# Editing a minibinder against a Stenotrophomonas DUF2004 domain-containing protein

Target, a DUF2004 domain-containing protein from Stenotrophomonas: MTDTTAQRQAQALAAIQQAVGTEAGEDGVDIFADHHRDELPASYWQQHLGDVAPTSAAIIGLLEFKSAWGENEIEYFDFTLPGDVTNYVVSVHFDEACEIDAIAMES

Starting minibinder: SAEFEAEVRRAISPLPQDLQDLLMILVKKLAGAPRATTFRVLITSIADHARRQGAPPEVVAEIERKAAAVETATEDEMRQLFEEAVGVLKEALQ

Predicted starting complex, target first:
Amino acid sequence: MTDTTAQRQAQALAAIQQAVGTEAGEDGVDIFADHHRDELPASYWQQHLGDVAPTSAAIIGLLEFKSAWGENEIEYFDFTLPGDVTNYVVSVHFDEACEIDAIAMES
Amino acid sequence: SAEFEAEVRRAISPLPQDLQDLLMILVKKLAGAPRATTFRVLITSIADHARRQGAPPEVVAEIERKAAAVETATEDEMRQLFEEAVGVLKEALQ
């Protein structure tokens, strides 16, 4: 893992976590959290969080890095829930100015 | 609304099932949002899917321009932009 990749991975995860419950998260991060809270069994949440009714922040706190892709494999950073329980990701995009300009729910 | 969901479901029927499923999640979770927000998010998701599938950058850019155009569109124009975005992706996937 290159220094740029490691730096962007950490920056992307922090941005996702900060977006929860804000305008930045309403079109992707919050939808990801709400969807999975509704669809995954209570046993999943008990196993990973010790709480069968987790907050969106707790759910998002479980996200793990899945892959980097796009131009030079440093343009998009995808994160998802542990345990291979979903085909959806939260994807963070870095623009040509090296700034995050999008956080979205993708498949 | 059930009517809007049915409208979207018909419009996206040519697209791969995994994308259809994602778009319907977005429609349902954005039910309280302005229509422009919903169409912008849906069209942007179509562009992102095209990019993930390796579509040429000019195809992705065309779809992204349609998402941007939603901001100044009437509701009828939003529907047209959405249908056009679906069509562009359908052609690119063939």

Every structure and binding outcome described here is a computational prediction, not a measurement.

1. For the R52H variant, predicted binding strength falls below that of the starting design, our first reference. On binder helix 3, R52 lies against target W69 and E106 and forms a salt bridge with D78. Histidine keeps the packing and adds target Y76, but loses the bridge. Being shorter and mostly uncharged, it is probably a poor partner for the aspartate.

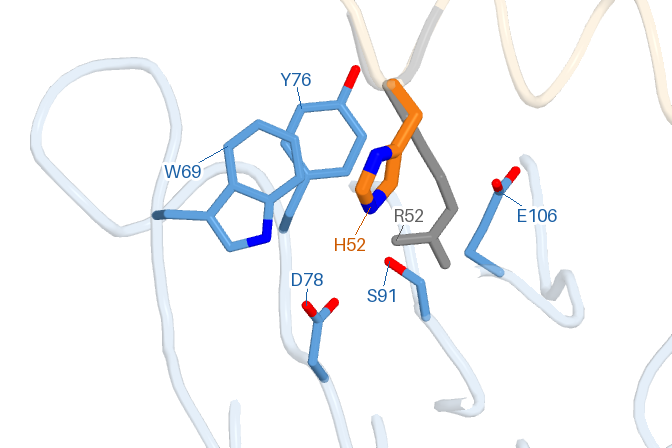
R52H near target W69, D78 and E106, with the old binder laid onto the new pose; the old side chain is gray, the new one orange and target residues blue. Only one of the repeated predictions is pictured each time, with dashes for its possible hydrogen bonds; a bond that most other predictions lack is treated as absent in the text.

2. The K29Y variant is expected to bind far less tightly than the reference. K29, on binder helix 2, runs along target I31, D34 and H35 and pairs its charge with D38. With tyrosine, the binder docks differently, placing that residue against target Q9 and A10. A bulky, neutral ring apparently cannot anchor the helix as lysine does.

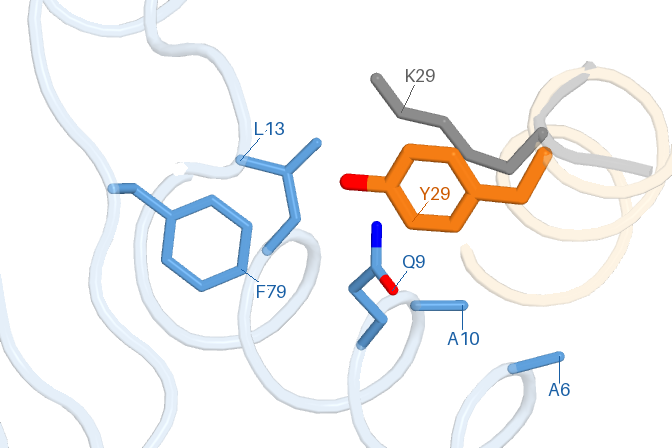
K29Y near target Q9 and A10, with the old binder laid onto the new pose.

3. D21L, compared with the reference, is predicted to reduce affinity sharply. D21 on binder helix 2 only grazes target Y88, yet the leucine variant cannot be placed reliably on the target. So faint a contact does not explain so large a loss.

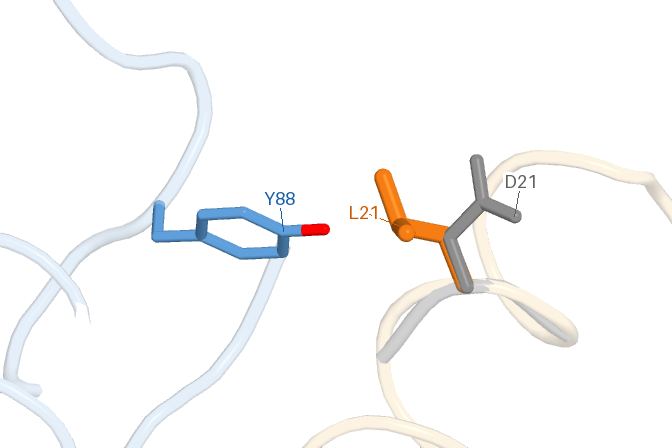
D21L beside target Y88, with the variant laid onto the earlier pose.

4. The modelled complex bearing R52A is likely much looser than the reference, and no dependable binding arrangement emerges. Alanine has neither the length to reach target W69 and E106 nor the charge to pair with D78. Its faring worse than histidine suggests that packing matters here alongside charge.

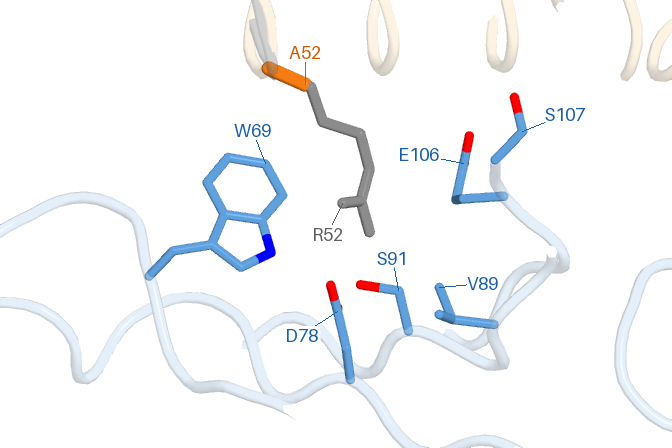
R52A near target W69, D78 and E106, with the variant laid onto the earlier pose.

5. In the predictions, R52M appears to compromise binding. The binder shifts, and methionine gives up target W69 and D78 while touching Y76, S91, V92, H93, A102, A104 and E106. Binder I25 also leaves target Y88 and M105. The new contacts seem not to repay the lost salt bridge and disturbed packing.

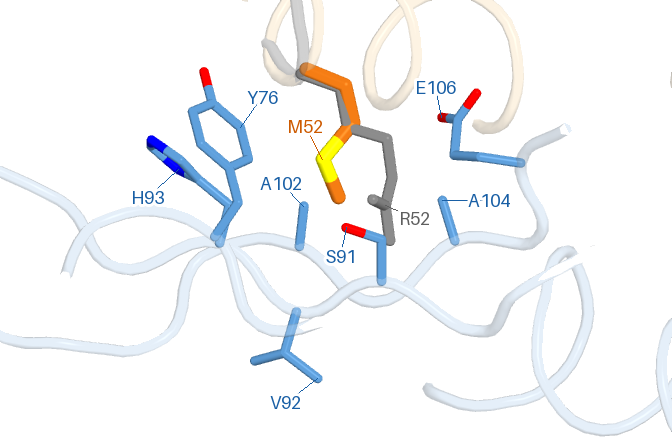
R52M among target Y76, S91, H93 and A104, with the old binder laid onto the new pose.

6. The A33K variant shows improved predicted binding. A33, in a binder loop, has no consistent contact with the target, whereas lysine reaches target E26 and forms a salt bridge. A long, positive side chain plausibly suits this acidic part of the surface. A33K is carried forward in the new reference.

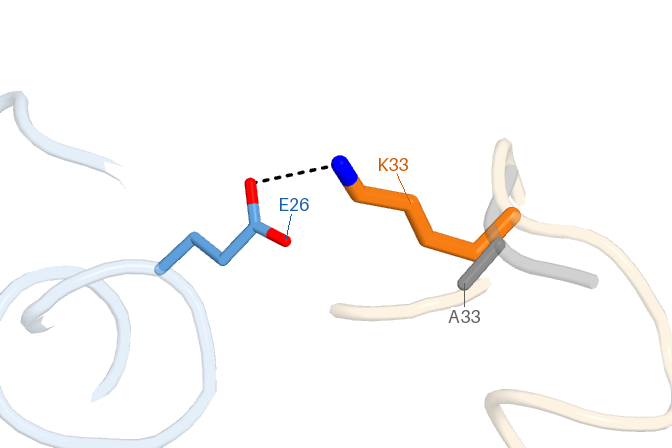
A33K beside target E26.

7. For the L30F variant, computed binding strength shrinks. L30 on binder helix 2 rests against target I31. Phenylalanine keeps that contact and extends to target E26 and D27, but its neighbours lose ground: binder L22, I25 and K29 part from target E106, M105 and H35, respectively. The larger ring may keep the helix from settling properly.

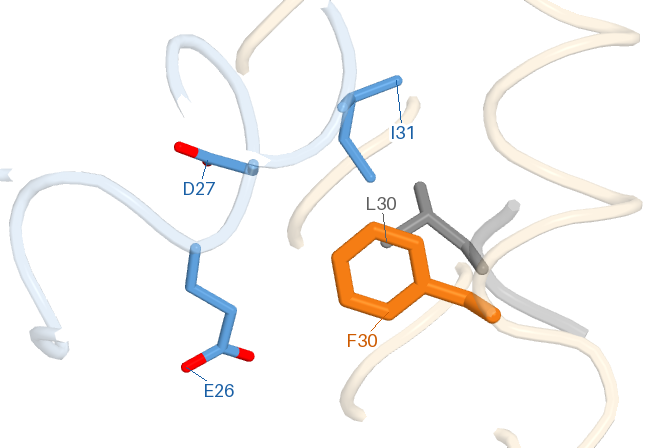
L30F with target E26, D27 and I31.

8. The R40Y variant is expected to bind less tightly than the reference. R40 on binder helix 3 forms a salt bridge with target D27, while tyrosine finds no lasting partner. Losing a positive charge beside this acidic patch is the likely cause.

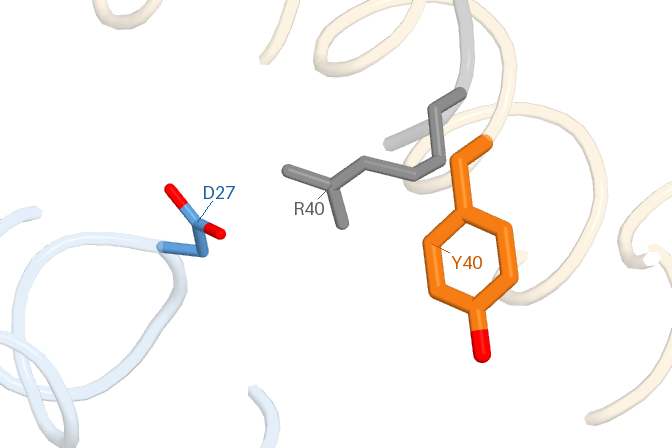
R40Y beside target D27.

9. L30H, compared with the reference, is predicted to reduce affinity. Histidine trades leucine's packing against target I31 for a hydrogen bond to D27. Binder K29 also loses target H35 and D38, and binder I25 loses target M105. Both rings tried here disturb the rest of helix 2, suggesting that leucine's aliphatic shape fits better.

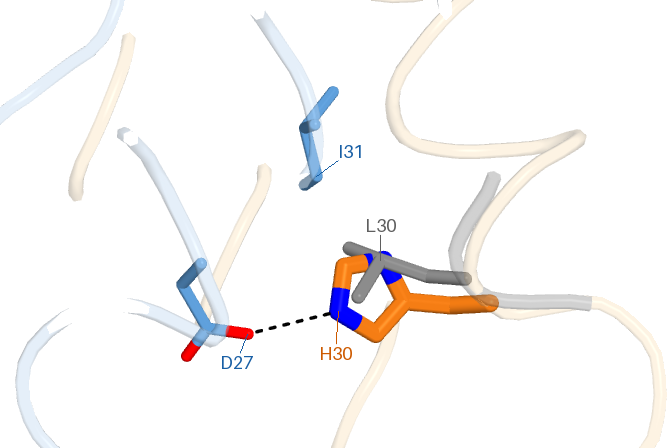
L30H with target D27 and I31.

10. The modelled complex bearing D18Y is likely tighter than the reference. At this position on binder helix 2, aspartate and tyrosine both merely brush target S107, so the direct contact does not explain the gain. Elsewhere, binder R40 adds a salt bridge to target E26, binder H49 hydrogen-bonds to target E106, and binder D48 exchanges its closeness to that like-charged glutamate for contact with target A104. These changes may outweigh some packing lost by binder L22 and R51. D18Y joins A33K in the reference.

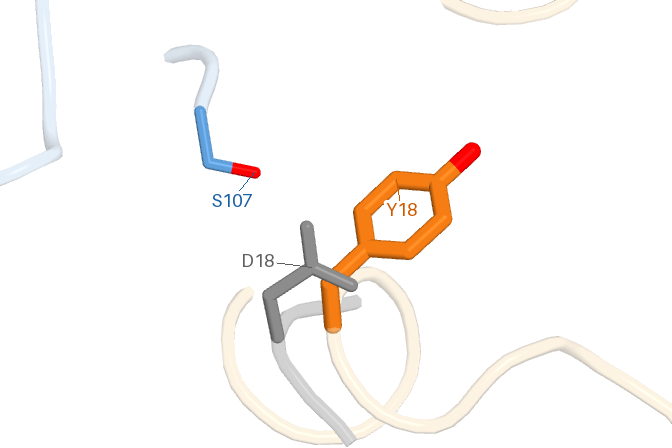
D18Y beside target S107.

11. In the predictions, I25V appears roughly neutral. Valine touches the same target residues from binder helix 2 as isoleucine does: H35, Y88 and M105. This patch seems to tolerate a slightly smaller branched hydrophobic side chain. With no clear gain, the reference keeps I25.

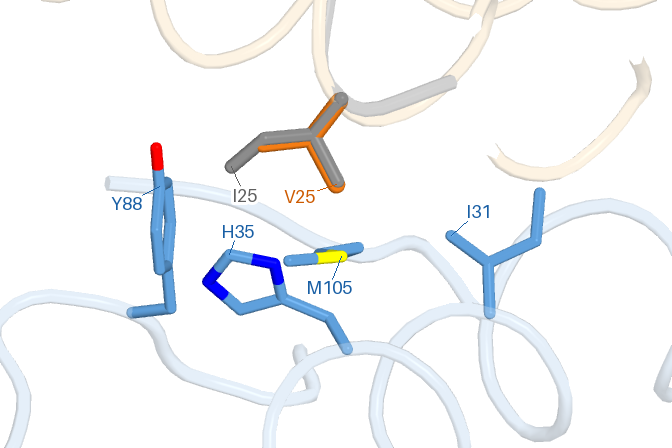
I25V among target H35, Y88 and M105.

12. The D48N variant shows improved computed binding. Both side chains sit against target A104 from binder helix 3, and the only contact change is the loss of a salt bridge between binder R52 and target E106. The contacts do not account for the gain, though removing a negative charge near an acidic surface may ease repulsion. D48N is added to the reference.

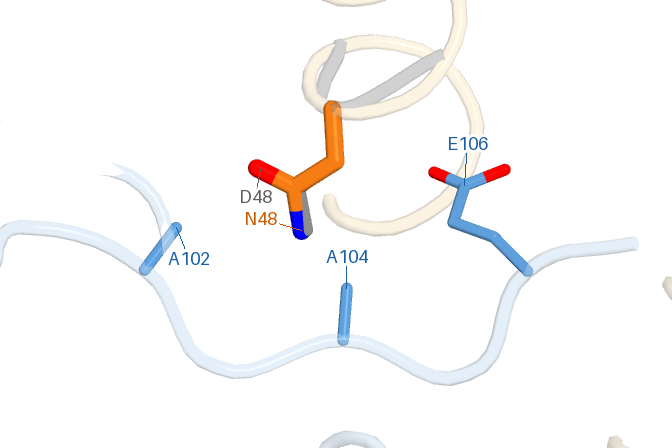
D48N with target A102, A104 and E106.

13. For the T44K variant, predicted binding strength stays about the same. Threonine and lysine alike only skim target D27 from binder helix 3, and binder H49 loses its hydrogen bond to target E106. The added charge finds no salt bridge, suggesting that positive charge needs suitable placement to help. T44 stays.

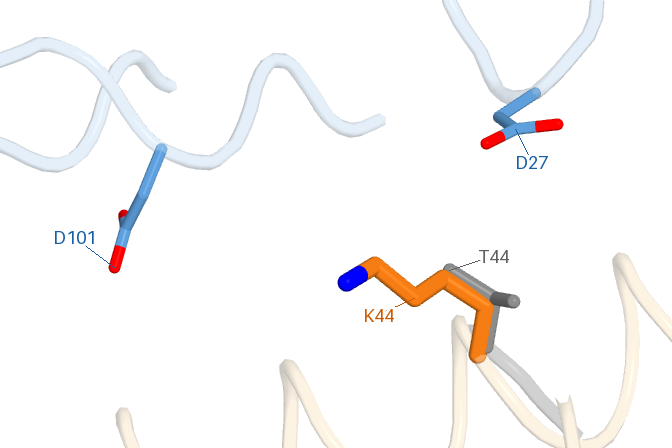
T44K near target D27 and D101.

14. The I25Q variant is expected to bind far less tightly than the reference. Isoleucine nestles against target H35, Y88 and M105, but with glutamine the binder's position becomes uncertain. Since valine is tolerated, the likely problem is placing a polar amide against a largely hydrophobic patch.

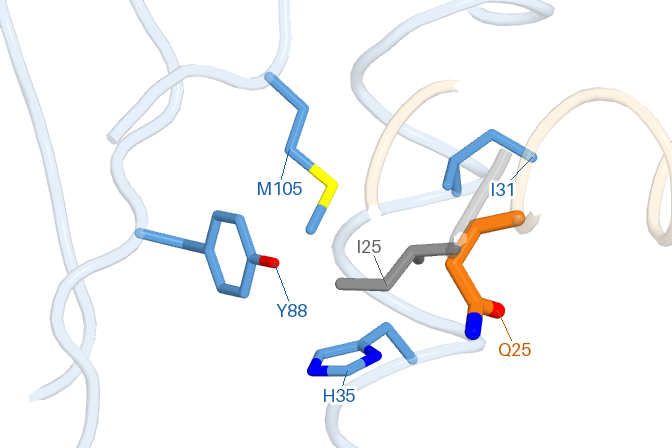
I25Q among target H35, Y88 and M105, with the variant laid onto the earlier pose.

15. R51I, compared with the reference, is predicted to reduce affinity. R51 on binder helix 3 makes a backbone hydrogen bond with target Y76 and leans on H93. Isoleucine instead touches target W69 and Y76. Polar contacts also change hands: target E26 passes from binder R40 to K33, and target E106 from binder H49 to N48. The short, branched side chain probably cannot replace arginine's reach and hydrogen bonding.

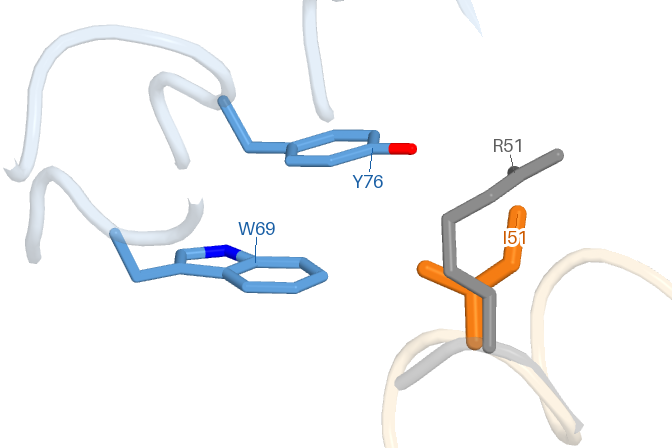
R51I near target W69 and Y76, with the old binder laid onto the new pose.

16. The modelled complex bearing R52H, now made on the current reference, is likely much looser. Here R52 packs against target W69 and E106, bridges to D78, and hydrogen-bonds with S91 and, through the backbone, Y76. Histidine manages only packing against target W69, Y76 and E106. The drop is larger than in variant 1, perhaps because arginine now has more interactions to lose.

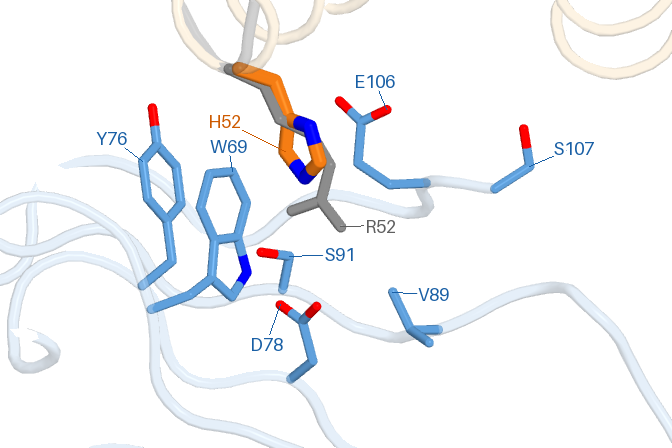
R52H among target W69, Y76, D78, S91 and E106.

The best design overall carries D18Y, A33K and D48N. It is predicted to bind far better than the starting design, and its interface is modelled with confidence.

Final minibinder: SAEFEAEVRRAISPLPQYLQDLLMILVKKLAGKPRATTFRVLITSIANHARRQGAPPEVVAEIERKAAAVETATEDEMRQLFEEAVGVLKEALQ

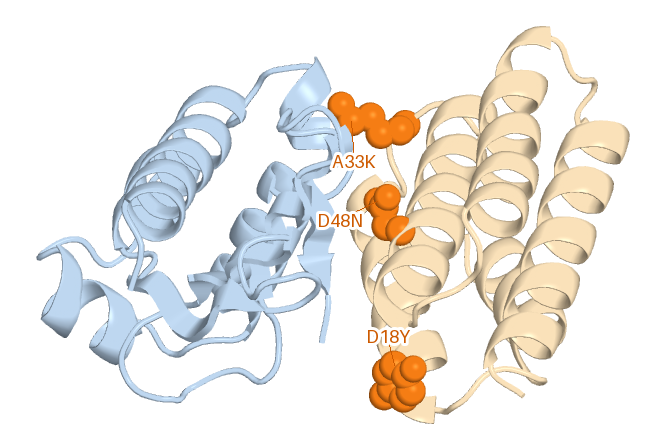
The whole final complex, with the target pale blue, the binder pale orange and the side chains from D18Y, A33K and D48N as orange spheres.

The predictions favor a binder that pairs hydrophobic packing from helix 2 with well-placed positive charges. On helix 2, binder L22 and I25 cover target Y88 and M105, while binder L26 and L30 cover target I31. Position 25 accepts isoleucine or valine but not glutamine, and position 30 prefers leucine to either ring tried. Lysine at position 29 supplies both packing and a salt bridge to target D38.

On helix 3, they favor arginine at three positions. Binder R40 pairs with target E26 and D27, and binder R51 engages target Y76 and H93. Binder R52 combines packing against target W69 with a salt bridge to D78, and outperforms every replacement tried. Nearby, neutral asparagine is preferred to aspartate at binder position 48, and binder H49 hydrogen-bonds to target E106.

At the binder's margins, the predictions favor Y18 and the retention of D21, for reasons their direct contacts leave open. They also favor K33, although its bridge to target E26 is absent from the final model. Avoid removing the charged anchors, putting a polar group on the hydrophobic patch, or adding local contacts at the expense of the packing along helix 2.